A protein surface that mixes charged side chains, small nonpolar patches and exposed backbone asks a binder to complement all of them at once. Such was the site on the energy transducer TonB from Paludibaculum, and the binder was a nanobody. All structures were computed, and each change in binding reflects a prediction model's assessment of the interface, not a measurement.

Target sequence: MRIILPLFALLTWGNAASVQQPCKVGGDVSTPIPIVREEPVYTQAARAARINGTVFLTLVVDETGVPAQIKVERWQLKKKRGGKLVSDPMGLDQAAIGAVGQWRFRPARKDGQLVPVRAKVEITFRQ

Starting nanobody, numbered sequentially along its chain: QVQLVESGGGLVQAGGTLKLSCAASGSTSGISVMAWYRQAPGKQRELVASIIRNGETDYADSVKGRFTISKDNAENTLYLRMNSLKPEDTAVYYCKAYQRGYGNPDEYWGQGTQVTVSS

A model of the two together, with the target as the first chain:
């Protein structure tokens, strides 16, 4: 389980009511740190198909350390070690979202303020 | 559904103390984070303090050392004890809760309680 904090610029399509736009990690913006983690649940379909690998997620960690806007960026899943990548995640994408939605972070800070920030998380499934 | 009701606001002289309460009711199982926000006239709503289920807290620097967030899990009530109040603490204070959902958490807001600090 790895936390990869991207240097990506925050871009938002919608203007939600009054909420601060997420920052980029780096410079004067601190890194959010996971302090409560929940492990994903392997789906029966993926286990039966012997699917293993990693689901890559993007999210916003808000000013209270709560993940939001959790989206699947991609996955690298295989039926066997050394096998070809599969096109059907067999529900592991949703399982990853479900787990990370339960995570909590120590929020990012900028100039003494708790601020939302963009982050990436990798979720690995192994049998 | 979660419903949040704040109370305990009022008028207080600078240097004074207030204790805000936020009662959570409804389907309150799975509340993982609670927080206090405030909004002064003409300003954006800002986070004041937060507390997660395991008891860890975070504070905005402007209130650290003066304000204390706490939670009574038996009564599903969030508190904010505000000491050494200043006129710049004048705002409507809002309670917020995040509840465990499927994937992205659900969020709920209270209606707010007014705090006015006179000089």
């Amino acid at each position: 389980m790895r936390i990869i904090l991207p240097l990506f610029a925050l871009l938002t399509w919608g203007n939600a009511a009054s909420v601060q736009q997420p920052c980029k990690v780096g410079g004067d913006v601190s890194t959010p740190i996971p302090i409560v983690r929940e492990e994903p649940v392997y789906t029966q379909a993926a286990r039966a198909a012997r699917i293993n690998g990693t689901v890559f997620l993007t999210l916003v960690v808000d000013e209270t350390g709560v993940p939001a806007q959790i989206k699947v960026e991609r996955w690298q899943l295989k039926k066997k070690r050394g096998g070809k990548l599969v096109s059907d995640p067999m529900g592991l994408d949703q399982a990853a979202i479900g787990a990370v939605g339960q995570w909590r972070f120590r929020p990012a800070r900028k100039d003494g303020q708790l601020v939302p920030v963009r982050a990436k998380v990798e979720i690995t499934f192994r049998q | 559904q979660v419903q949040l009701v704040e109370s305990g606001g009022g008028l207080v002289q600078a240097g004074g103390t207030l204790k805000l309460s936020c009662a959570a009711s409804g389907s309150t199982s799975g509340i993982s984070v609670m927080a206090w926000y405030r909004q002064a006239p003409g300003k954006q709503r800002e986070l004041v303090a937060s507390i997660i289920r395991n008891g860890e807290t975070d504070y905005a620097d402007s209130v650290k050392g003066r304000f204390t967030i706490s939670k009574d899990n038996a009564e599903n009530t969030l508190y904010l004890r505000m000491n050494s109040l200043k006129p710049e603490d004048t705002a409507v204070y809002y309670c917020k809760a995040y509840q465990r959902g499927y994937g992205n958490p659900d969020e709920y807001w209270g209606q707010g309680t007014q705090v006015t600090v006179s000089s």

The first candidate carried S50E, in CDR2, where serine lay against the target's Thr64. The predicted outcome for engagement of the target was a large loss, with no reliable binding arrangement found. A longer, negative side chain probably fitted badly beside a target loop that already held Glu63.

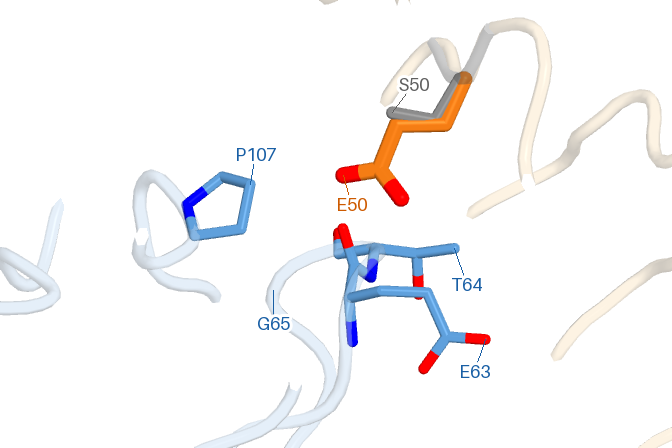
S50E overlaid on the earlier pose near the target's Glu63 and Thr64, with the old side chain gray, the new one orange and target residues blue. In every panel, a dashed line is a polar contact in that particular model; the discussion ignores those that don't recur across predictions.

T57I replaced a CDR2 threonine that had no consistent contact with the target. Against the running best, still the starting design, the swap was predicted to leave binding essentially unchanged. Isoleucine found no partner either, so its added nonpolar surface presumably went unused.

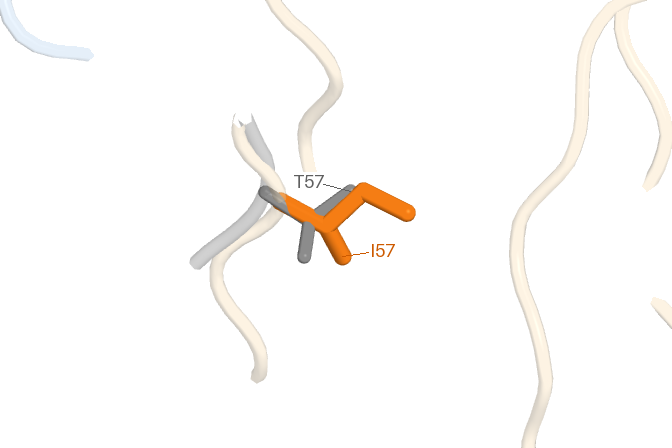
T57I, with no target residue near enough to draw.

Next came I52F+R100Q. In CDR2, Ile52 rested on the target's Ile35, while Arg100 in CDR3 formed a salt bridge with the target's Glu38 and a hydrogen bond to its Gln102. With both swaps present, the modelled hold tightened, and this became the running best. Phe52 lay against the target's Val36 and Arg104, and Gln100 gave up the salt bridge but bonded to the backbone of Gln102. The binder's Tyr102 also settled against the target's helix at Gln94. An aromatic face suits the flat end of an arginine, but neither swap could be credited alone.

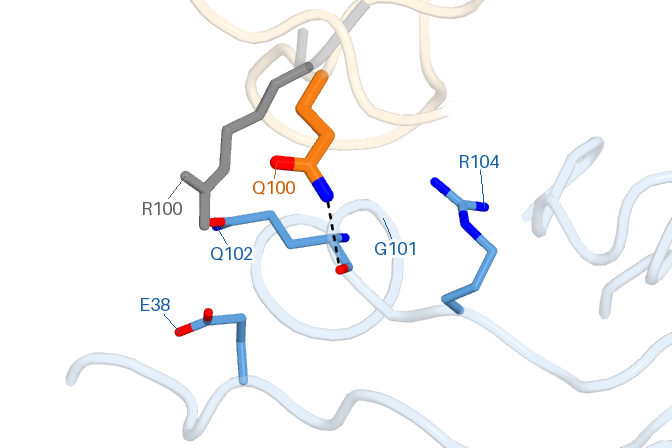
R100Q with the target's Glu38, Gly101, Gln102 and Arg104.

V33E altered a CDR1 valine that leaned on the target's Val66. For this candidate, predicted association was strongly disfavored relative to the running best, and no dependable complex emerged. Burying a carboxylate against a nonpolar side chain strips away its water without repayment, a likely cost here.

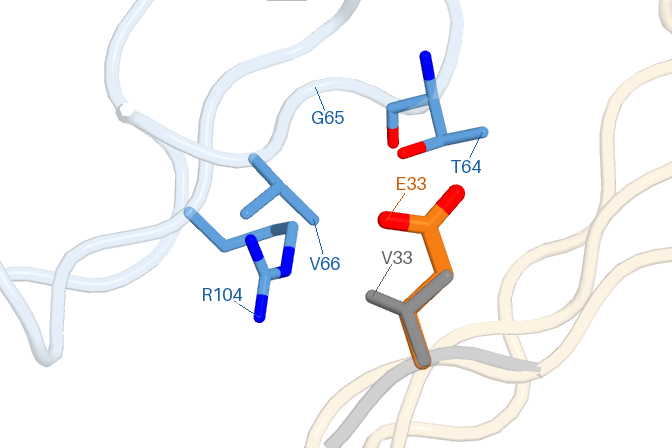
V33E superimposed on the earlier pose, with the target's Thr64, Val66 and Arg104.

G103S changed a CDR3 glycine that only grazed Ile97, Gly98 and Gly101 of the target's helix. The variant was expected to bind more strongly, and became the running best. Ser103 rested on the target's Ile70 and formed backbone-to-backbone hydrogen bonds with Gln69 and Ile70. Serine is less flexible than glycine, so it may have steadied the loop in a shape suited to that pairing.

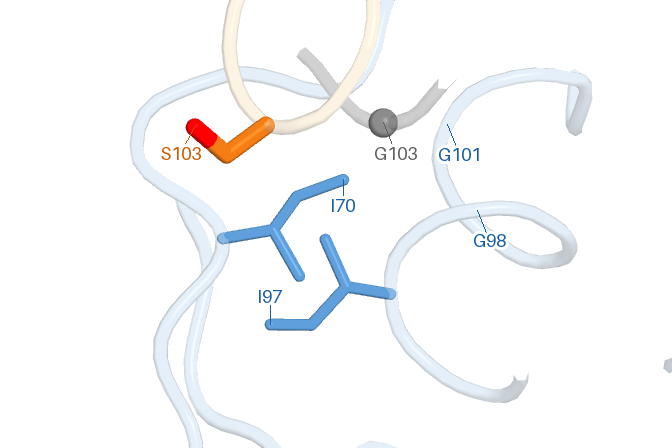
G103S with the target's Ile70, Ile97, Gly98 and Gly101.

Y102F removed the hydroxyl from a CDR3 tyrosine that bonded to the backbone of the target's Gln94 and lay across Gln94, Ile97 and Gly98. The predicted outcome was no real change, and tyrosine stayed. Phenylalanine lost the hydrogen bond but covered the same residues, suggesting that the ring mattered more than the hydroxyl.

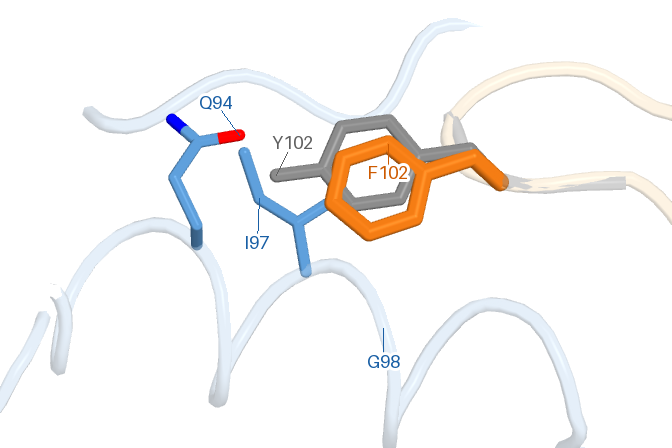
Y102F with the target's Gln94, Ile97 and Gly98.

S50A+N104S shrank both Ser50, which touched the target's Thr64, and Asn104 in CDR3, which bonded to the backbone of the target's Gln69. The pair was predicted to make a poorer binder and was dropped. Both replacements kept those contacts, although the binder's Gly101 lost its backbone hydrogen bond to the target's Gln102. The local contacts did not explain the decline or show which swap caused it.

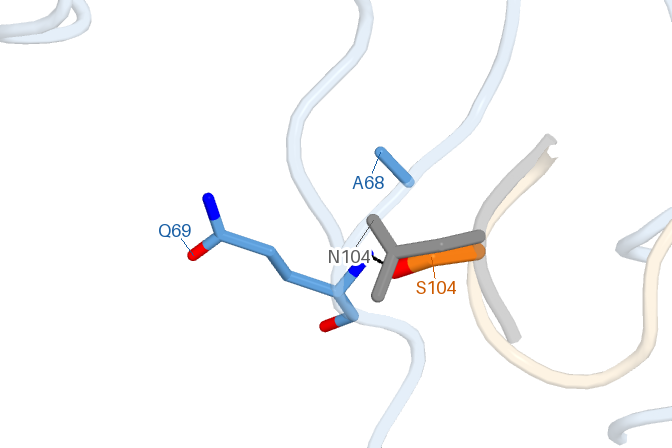
N104S with the target's Ala68 and Gln69.

G101F put a ring on that same CDR3 glycine, whose backbone bonded to the target's Gln102. With it, the modelled hold loosened, so glycine was retained. Phe101 merely brushed Gln102, and the hydrogen bond disappeared. The loop may have needed a backbone shape or a close approach that glycine permits.

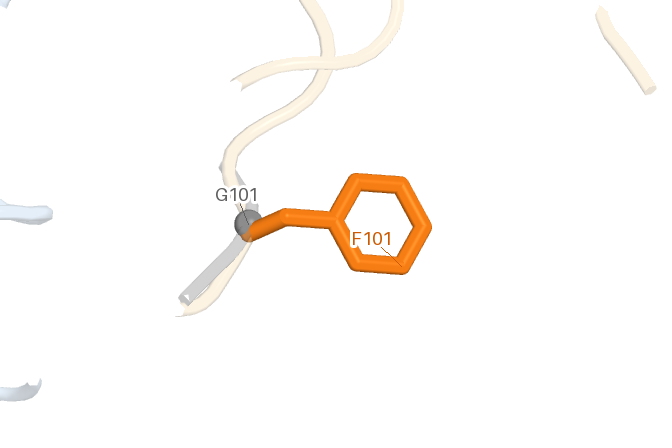
G101F, with no target residue within drawing range.

Y98S trimmed a CDR3 tyrosine that hydrogen-bonded to the target's Asp62 and pressed on Asp62, Thr64 and Val66. Predicted association was favored over the running best, which this candidate replaced. Ser98 hardly reached Val66, but the binder's Lys96 now formed a salt bridge with Asp62. Removing the ring plausibly let the charges meet, showing how a well-connected residue can obstruct a more useful interaction.

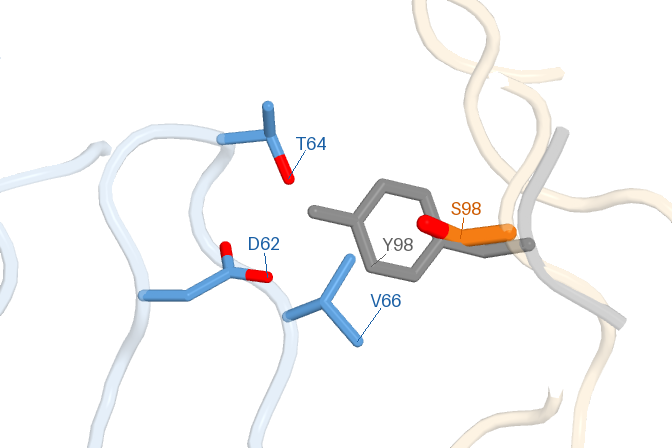
Y98S with the target's Asp62, Thr64 and Val66.

Y102L+P105T changed the tyrosine on the target's helix together with a CDR3 proline that sat on the target's Val66 and Ala68. The variant was expected to bind far more weakly and was set aside. Leu102 lost the helix packing, Thr105 kept only Val66, and the binder's Ser103 lost its pairing with the target's Gln69 and Ile70. Loss of the ring, of proline's rigidity, or of both may have unseated the loop.

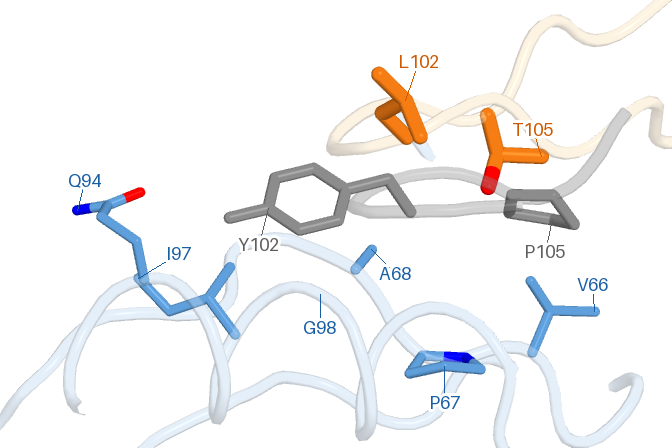
Y102L+P105T with the target's Val66, Ala68, Gln94, Ile97 and Gly98.

N104L replaced the asparagine that bonded to the backbone of the target's Gln69. The predicted outcome was a severe loss, leaving no trustworthy model of the complex, and asparagine stayed. Leucine is similar in size but its side chain cannot hydrogen-bond, as asparagine and serine can, so it probably left the target's backbone unsatisfied.

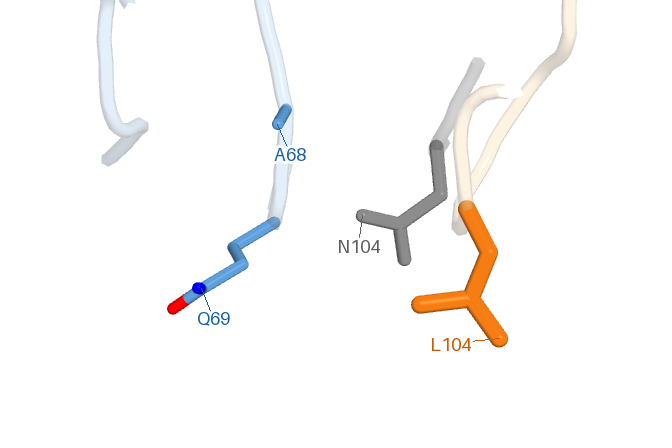
N104L placed on the earlier pose beside the target's Ala68 and Gln69.

Y59F concerned a CDR2 tyrosine whose backbone bonded to the target's Arg109. The swap was predicted to leave binding about where it was, and was not adopted. Phe59 made the same bond, as befits a contact that never involved the hydroxyl.

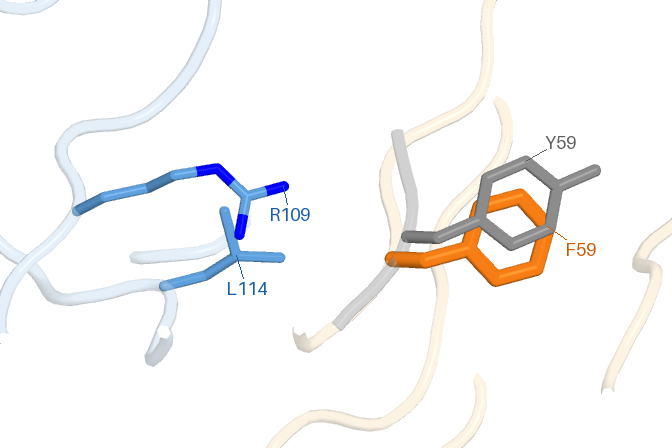
Y59F with the target's Arg109 and Leu114.

N54D placed a charge on a CDR2 asparagine that scarcely touched the target's Val36. The modelled hold tightened, giving a new running best. Asp54 formed a salt bridge with the target's Arg104, which gave up its hydrogen bond to the binder's Ser32. Meanwhile the binder's Phe52 took over from Val33 in covering the target's Val66. Unlike the glutamates tried at 33 and 50, this carboxylate apparently sat where a positive partner could compensate it.

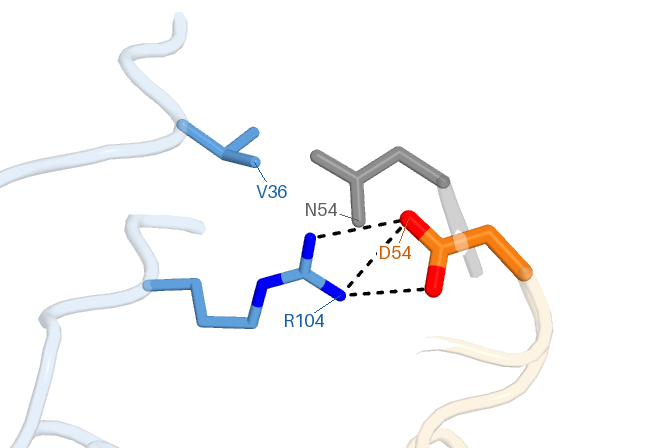
N54D with the target's Val36 and Arg104.

F52V+Y102S removed two rings, Phe52 from the target's Thr64, Val66 and Arg104, and Tyr102 from its helix. Predicted association was disfavored, so both rings stayed. Val52 reached only Arg104, Ser102 just skimmed the surface, and the binder's Asp54 lost its salt bridge. Reduced packing was a likely cause, though its division between the swaps was unknown.

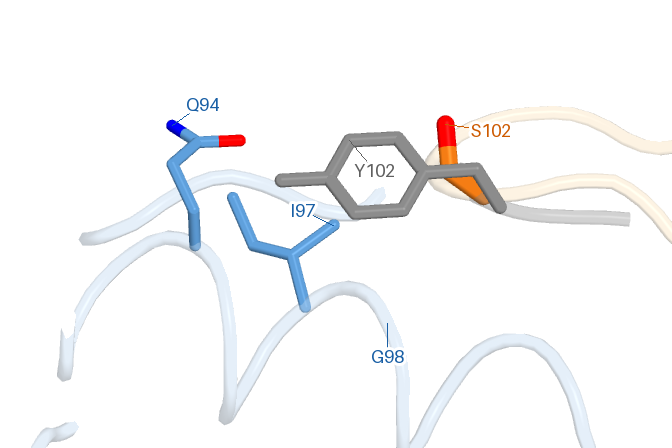
Y102S with the target's Gln94, Ile97 and Gly98.

E56R reversed the charge of a CDR2 glutamate that made only glancing contact with the target's Arg104. The variant was expected to bind more weakly and was not kept. Arg56 lay on the target's Ile35 but approached its Arg106, and the salt bridges from the binder's Asp54 and Asp58 to Arg104 and Arg109 were lost. Repulsion from this arginine-rich patch probably outweighed the added packing.

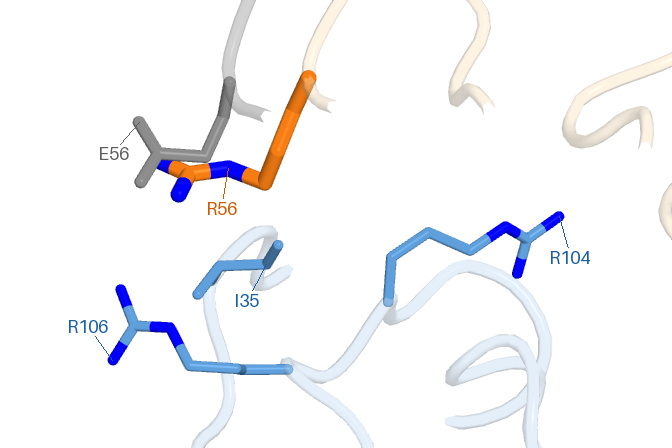
E56R with the target's Ile35, Arg104 and Arg106.

The best design overall carried I52F+N54D+Y98S+R100Q+G103S. It was predicted to bind far better than the starting nanobody, with a confidently modelled interface.

Final sequence: QVQLVESGGGLVQAGGTLKLSCAASGSTSGISVMAWYRQAPGKQRELVASIFRDGETDYADSVKGRFTISKDNAENTLYLRMNSLKPEDTAVYYCKASQQGYSNPDEYWGQGTQVTVSS

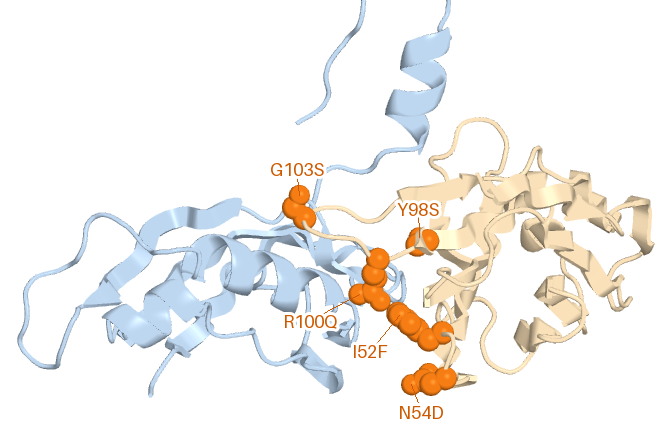
The whole final complex, with the target pale blue, the binder pale orange and side chains that differ from the start as orange spheres.

Taken together, the predictions favored a binder that answered the target's Arg104 and Arg109 with acidic residues, here Asp54, Asp58 and Asp61, and its Asp62 with Lys96, given room by a small residue at 98. The target's Thr64 and Val66 were covered by the binder's Leu47, Phe52 and Pro105, although the ring at 52 and the proline were tested only in paired swaps. Against the helix, the favored CDR3 had glycine at 101 and an aromatic ring at 102, followed by serine at 103 and asparagine at 104 to meet the target's backbone at Gln69 and Ile70. The choices to avoid were glutamate at binder positions 33 and 50, positive charge at 56, bulk at 101 and a nonpolar side chain at 104.